# Side-chain preferences of a minibinder against ribosomal protein uL10

The binder covered a mostly helical surface of large ribosomal subunit protein uL10 from Termititenax. This surface ran from a patch of polar residues around a phenylalanine, along a leucine-rich helix, to the loop beyond it. All structures and binding effects described here were computed, and none was measured experimentally.

Target sequence: MVKESKKILVEEIKQKISAADLIMFSQYKGLTVADDHELRRSIHSVQGEYCVYKNTLVALAFKDLQIPVDEKQLTGPTAYIFAKEPVAPAKALAVFCKEHDSVTVKGGVFQKQAIGAADIKELAALPSQKDLLAKLVYLLQSPITGLVNVVQGPLRKLVYALNAVAEKKPQ

Starting sequence of the three-helix, 72-residue binder: SNRIMALVYKHESDKIMKKFKKLKLTKKQKEVAKRIEKQHKAIISLYATGNPEPSEPLSKEDVEILLELLAQ

Backbone model:
Amino acid sequence: MVKESKKILVEEIKQKISAADLIMFSQYKGLTVADDHELRRSIHSVQGEYCVYKNTLVALAFKDLQIPVDEKQLTGPTAYIFAKEPVAPAKALAVFCKEHDSVTVKGGVFQKQAIGAADIKELAALPSQKDLLAKLVYLLQSPITGLVNVVQGPLRKLVYALNAVAEKKPQ
Amino acid sequence: SNRIMALVYKHESDKIMKKFKKLKLTKKQKEVAKRIEKQHKAIISLYATGNPEPSEPLSKEDVEILLELLAQ
Repeated sequence: MVKESKKILVEEIKQKISAADLIMFSQYKGLTVADDHELRRSIHSVQGEYCVYKNTLVALAFKDLQIPVDEKQLTGPTAYIFAKEPVAPAKALAVFCKEHDSVTVKGGVFQKQAIGAADIKELAALPSQKDLLAKLVYLLQSPITGLVNVVQGPLRKLVYALNAVAEKKPQ
Repeated sequence: SNRIMALVYKHESDKIMKKFKKLKLTKKQKEVAKRIEKQHKAIISLYATGNPEPSEPLSKEDVEILLELLAQ
């Protein structure tokens, strides 16, 4: 029955959403077969998965998982990219979009929270996994009270102070 | 942004803790893993809310154990 095949597909989508740490929503139009293959290869090379699903089924899957998503992002021709890390897949999509007007980033879900196109651009600009790990190790060794004392206002000052320390680290 | 950085650090923390669960850890290594998790939560809270939870920083020895575990 048609109703049964939709149910199976929604469950497949739910499994992909649950397994993914980053989900990106891209709008496509006029995407050639050659460009489609190039995008799929680029996403696959960074351990992502590029899928085209009916938007209403994806919306049902997010609703069933109780993940709030801006439904406006799920309208029109949409491709879905599932990934298990934020930086390389976001960068791969951002680079492709810069070179091909046929695909644009609409937004996504990261760590089960809705994010926008600007957030994905920010993820794409982050440093490598190695550099992120180095910064995390530095923070783990830092007293939390010391980090708070350096920040005299918004958390923005804290990020600036941490960057300044990292830049002065001897080589 | 602070919101995105909190999510990124949470993702990195989750990856590290998942790796530790797959390893057979000694008693000492388990104690270090608990301190890492607590400090991760404090850092993530600072980025997300600006209100840090009390925690103790990792010692140099704790970091060496972390790096050894990540290399496996």

Each mutant was made from the best design so far and compared with it. Edits were carried forward only where stated.

## Helices 1 and 2 against the target helices

I4Y replaced a binder isoleucine in helix 1 that lay against target D119, E122 and L123. In a word, the prediction was worse, and by a large margin. The mutant could not be placed on the target with confidence, so its contacts were unknown. Tyrosine may have been too bulky for this site.

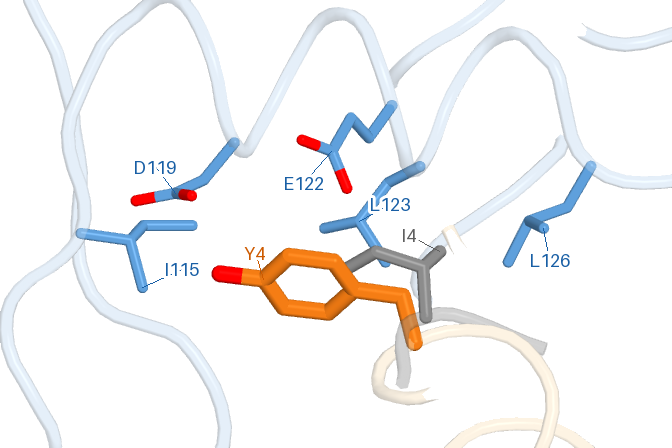
I4Y beside target I115, D119, E122, L123 and L126, with the old side chain gray, the new one orange and target residues blue. Throughout, dashed lines are the polar contacts of just the one model drawn; the description keeps to bonds found in a majority of the models.

Y9F/I43V changed a helix 1 tyrosine touching target L136 and L139, and a helix 2 isoleucine touching target L139 and L140. The double substitution greatly enhanced predicted affinity and was carried forward. F9 kept the tyrosine's partners and added target K135, while V43 retained only L139, which binder Y47 now also reached. Removing the hydroxyl probably suited the ring to its nonpolar surroundings, although this mutant alone could not separate the edits.

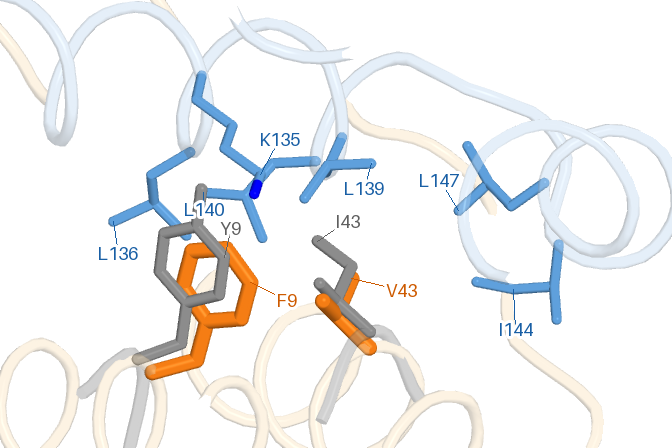
Y9F/I43V with target K135, L136, L139, L140, I144 and L147.

E12I removed a helix 1 glutamate that hydrogen-bonded to target Q129. According to the prediction, this mutant bound better than the best design so far, and the edit was kept. I12 rested against target L132 and L136. Covering these leucines with a branched hydrocarbon was apparently worth more than the polar bond.

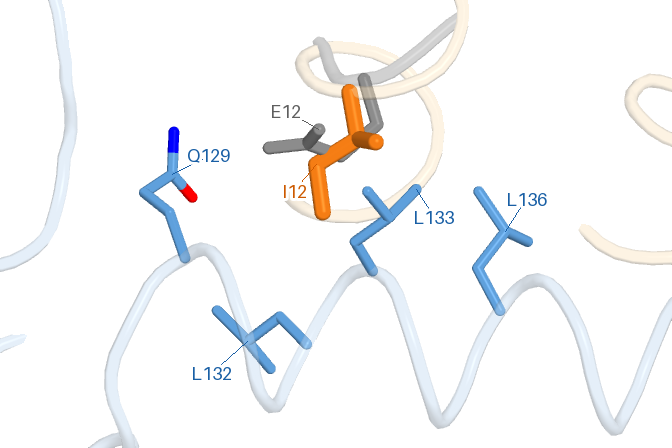
E12I with target Q129, L132, L133 and L136.

## The binder loop and the polar edge of helix 1

P57F replaced a binder loop proline that lay along target Q141, S142 and P143. Modelled binding deteriorated sharply. F57 still met S142 and P143 but no longer Q141, suggesting that the large ring fitted poorly where the two chains approached each other.

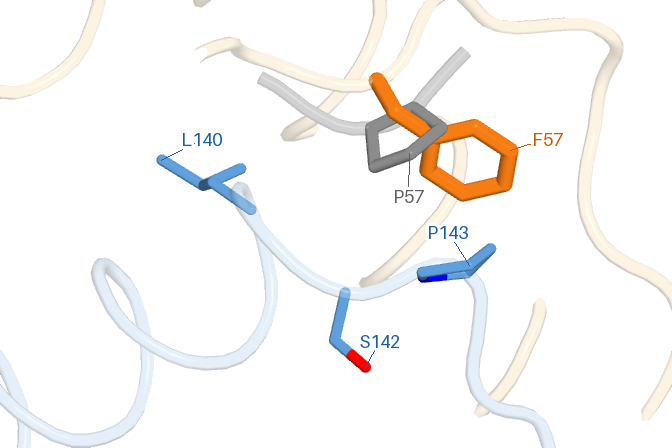
P57F with target L140, S142 and P143, the old binder overlaid on the new pose.

K10Q changed a helix 1 lysine that hydrogen-bonded to target Q111. Relative to the best design so far, the mutant was predicted to be an equivalent binder. Q10 only grazed Q111, so the lysine's bond probably contributed little, as is common where water competes for polar groups.

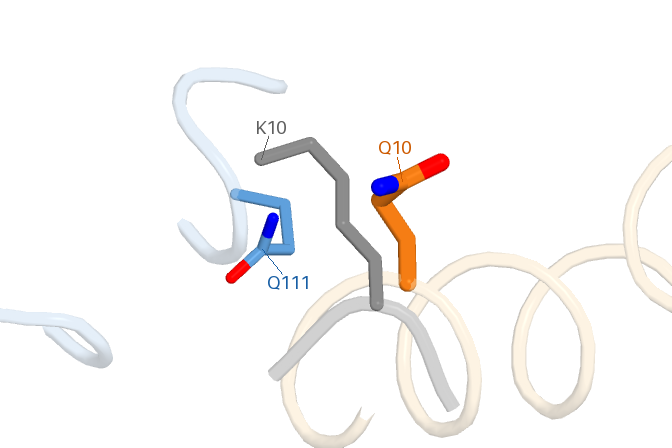
K10Q beside target Q111.

D14E lengthened a helix 1 aspartate that had only marginal contact with target Q111. The computed effect was best summed up as neutral. E14 remained just as peripheral, and binder K10 went from bonding with Q111 to simply touching it. The longer acid evidently found no useful partner.

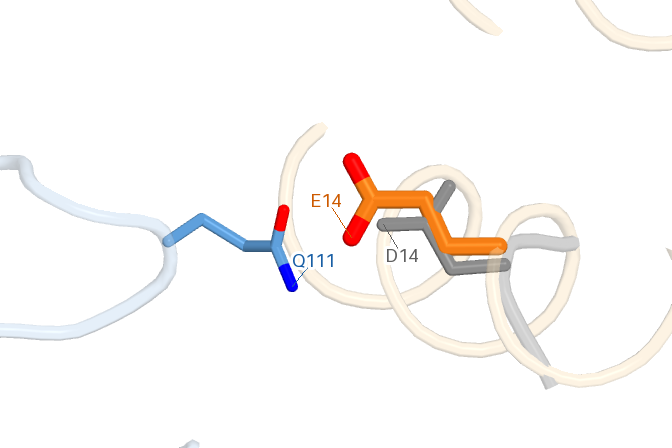
D14E beside target Q111.

## Helix 2 and neighbouring sites

Q39F replaced a helix 2 glutamine that touched target L140 and hydrogen-bonded to its backbone. The substitution strongly reduced predicted affinity. F39 contacted target L139, L140 and I144 but could not form the bond, while binder H40 lost contact with L140, and binder V43 with L139. The rigid ring may have disturbed the packing around it.

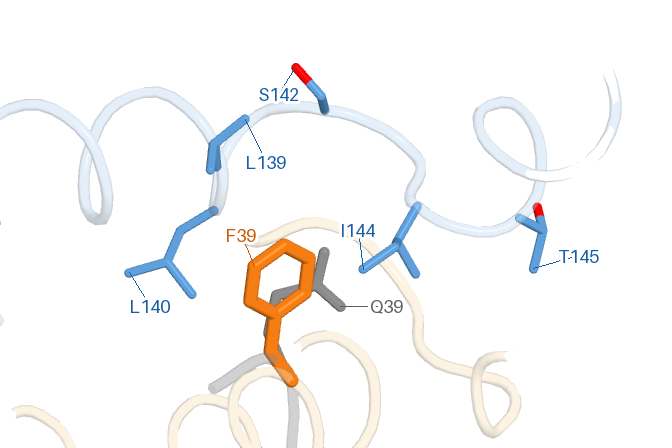
Q39F with target L139, L140, S142, I144 and T145.

K10W/H40W altered the lysine bonded to target Q111 and a helix 2 histidine lying against target L136 and L140. The prediction had this mutant binding worse than the best design so far. W10 leaned on Q111, which binder H11 no longer touched, and W40 kept the histidine's partners. Crowding was possible, but the contacts did not show which tryptophan was responsible.

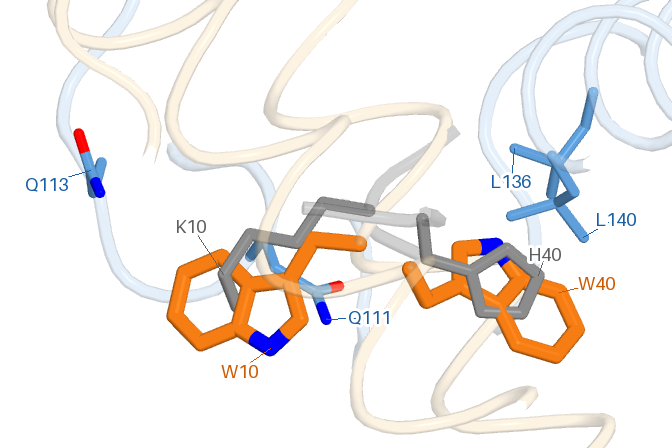
K10W/H40W with target Q111, Q113, L136 and L140.

V43I restored the original isoleucine in place of a valine touching target L139. Predicted binding remained comparable, although I43 reached target L136 and L140 as well. Either branched residue seemed adequate, which pointed to Y9F as the likely source of the earlier gain.

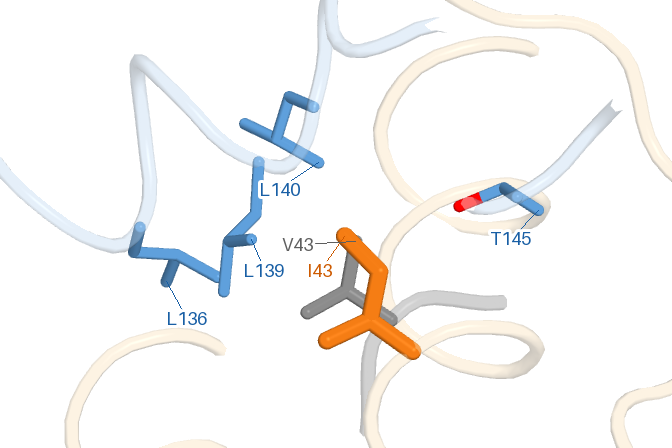
V43I with target L136, L139, L140 and T145.

P52A/P57A replaced two binder loop prolines, the first without a stable partner and the second lying along target Q141, S142 and P143. The edits gave a binder computed to be equivalent to the best design so far. A57 preserved the proline's contacts, A52 brushed target I144 and G146, and binder S55 gained a backbone hydrogen bond with I144. Position 57 thus appeared to need compactness more than proline itself.

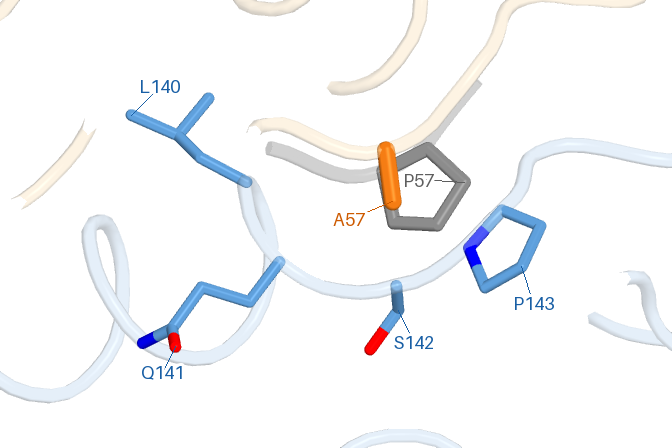
P57A with target L140, Q141, S142 and P143.

## Helix 1 near target D21 and Q111

H11N/S13G changed two helix 1 residues. H11 had hydrogen-bonded to target D21 and also touched E85, P86, F110 and Q111, whereas S13 had no lasting contact. The predicted outcome was, in a word, better, and both edits were carried forward. N11 hydrogen-bonded to both D21 and Q111, and G13 skimmed target L136. Binder K15 gained a salt bridge with D21, and binder D14 a hydrogen bond to Q111. This polar network may have explained the gain, but neither edit was tested alone.

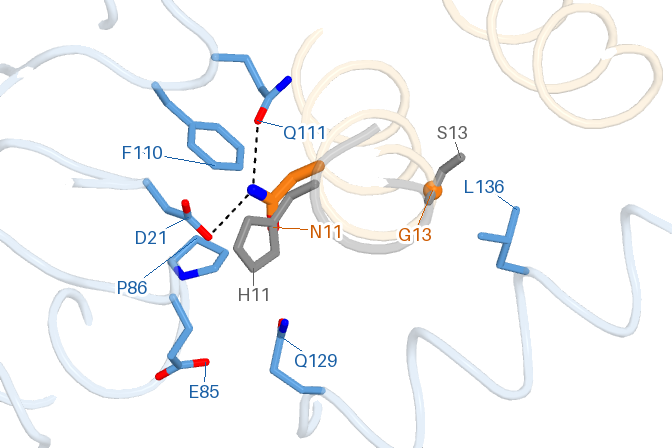
H11N/S13G with target D21, E85, P86, F110, Q111, Q129 and L136.

N11W/A33V replaced that asparagine, bonded to target D21 and Q111, and a helix 2 alanine with no regular partner. The substitutions were neutral with respect to predicted affinity. W11 kept the D21 bond and spread onto target E85, P86 and Q129, while V33 stayed out of contact. The bonds made by binder D14 and K15 disappeared, so broader packing may have offset the lost polar interactions.

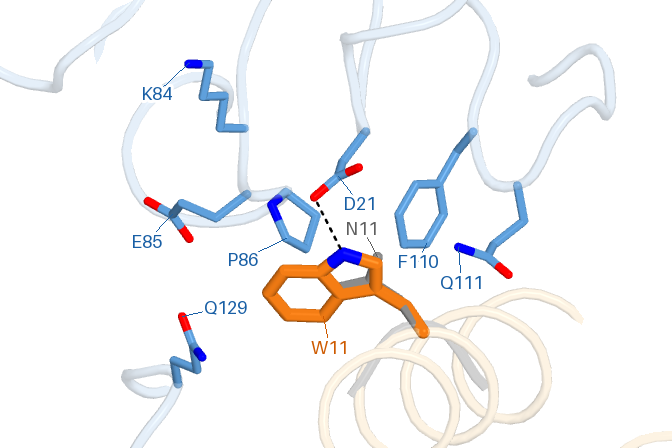
N11W with target D21, K84, E85, P86, F110, Q111 and Q129.

## Helices 2 and 3 near the target loop

Q39Y/N51L changed the glutamine, now bonded to the backbone of target L140 and S142, and a loop asparagine with no consistent contact. According to the prediction, the mutant bound far worse than the best design so far. Y39 bonded to the backbone of target L139 and S142, binder V43 lost L139, and L51 found no partner. The resemblance to Q39F suggested that a ring at position 39 was disruptive even when it could hydrogen-bond.

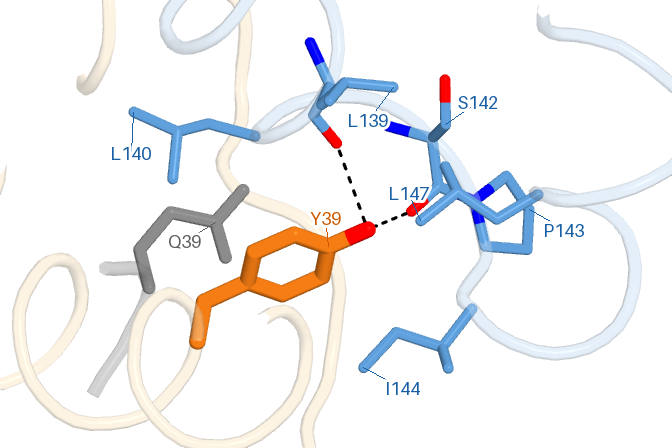
Q39Y with target L139, L140, S142, P143, I144 and L147.

V43A/V63T altered a helix 2 valine touching target L139 and I144 and a helix 3 valine touching target Q141. Computed binding deteriorated greatly. A43 lost both partners and scarcely reached target L147, whereas T63 stayed against Q141 and added a hydrogen bond to it. Lost hydrophobic packing at position 43 was the likelier cause, though the edits were not separated.

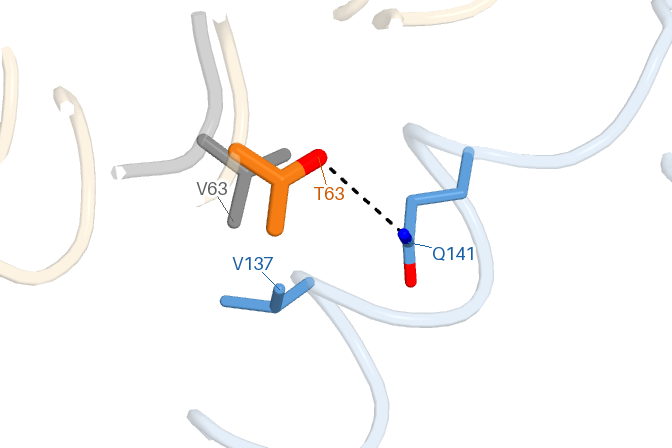
V63T with target V137 and Q141.

A42N replaced a helix 2 alanine that sat against target I144. Relative to the best design so far, the edit yielded an equivalent binder in the model. N42 made no persistent contact, and binder Q39 lost its bond to the backbone of target L140. Neither that bond nor the alanine's contact appeared essential.

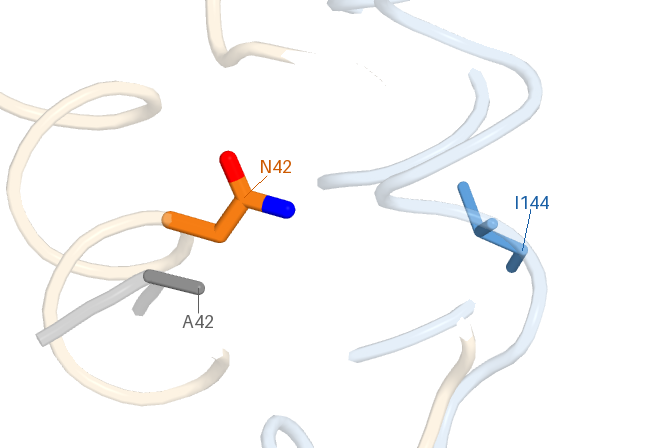
A42N beside target I144.

## The contact faces of helices 1 and 2

L7F/I12F changed two helix 1 residues: L7 had touched target F110 and Q111, and I12 target L132 and L136. In short, predicted binding was far worse. No reliable arrangement of the complex emerged, so contacts could not explain the loss. One or both rings may have kept the helix from seating.

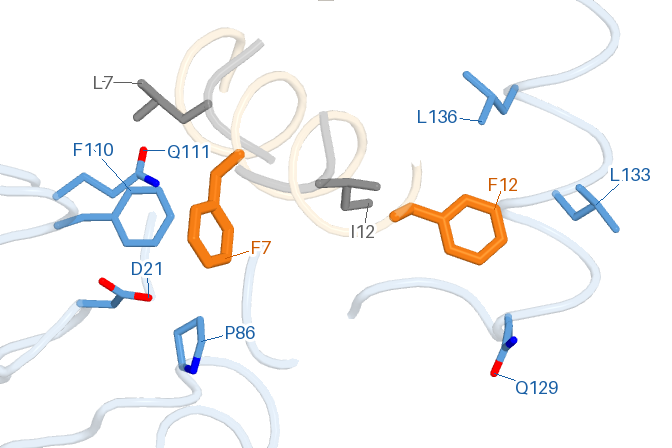
L7F/I12F with target D21, P86, F110, Q111, Q129, L133 and L136.

N11W/V43I replaced the asparagine bonded to target D21 and Q111 and the valine against target L139 and I144. These substitutions left expected affinity about the same. W11 again covered a wider patch while binder K15 lost its salt bridge, and I43 exchanged target I144 for L140. Both positions seemed to accept alternative sets of contacts.

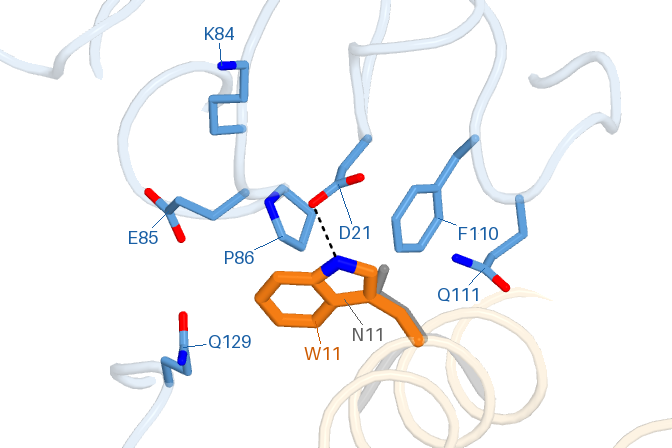
N11W among target D21, K84, E85, P86, F110, Q111 and Q129.

Q39R/V43I changed the same valine and the glutamine bonded to the backbone of target L140 and S142. According to the prediction, this mutant bound much like the best design so far. R39 reproduced those bonds, and I43 met target L139, L140 and L147. A flexible chain ending in hydrogen-bond donors probably let arginine stand in for glutamine.

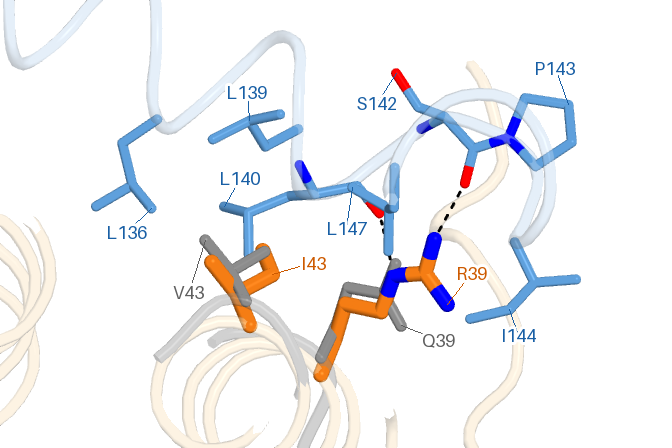
Q39R/V43I with target L136, L139, L140, S142, P143, I144 and L147.

## The whole interface

The best design overall carried Y9F/H11N/E12I/S13G/I43V. It was predicted to bind far better than the starting design, and its interface was modelled with confidence.

Final sequence: SNRIMALVFKNIGDKIMKKFKKLKLTKKQKEVAKRIEKQHKAVISLYATGNPEPSEPLSKEDVEILLELLAQ

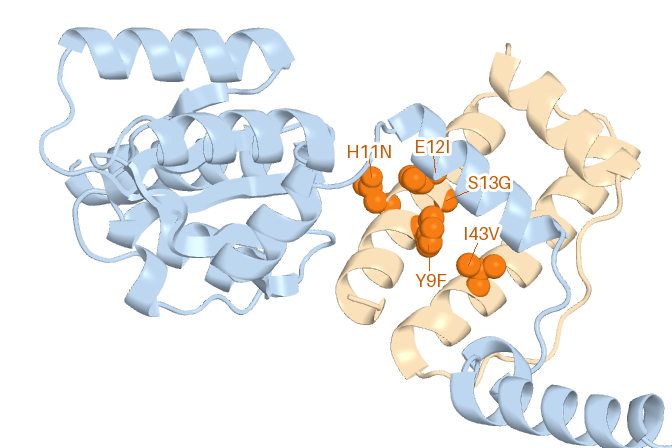
The final complex, with the target pale blue, the binder pale orange and side chains that differ from the start as orange spheres.

The predictions favored hydrophobic binder residues over target L132, L136 and L139: phenylalanine at position 9, isoleucine at 12, and valine or isoleucine at 43. They also favored a flexible hydrogen-bond donor, glutamine or arginine, at 39 facing the target backbone, and a compact proline or alanine at 57. Near target D21 and Q111 they preferred asparagine at 11 together with glycine at 13, with tryptophan at 11 a comparable alternative. Binder positions 10, 14 and 42 tolerated the modest polar edits tried.

The predictions argued for keeping isoleucine at 4 and for avoiding aromatic rings at 4, 39 and 57. They also disfavored the pairs L7F/I12F, K10W/H40W and V43A/V63T, in which the individual contributions remained unresolved.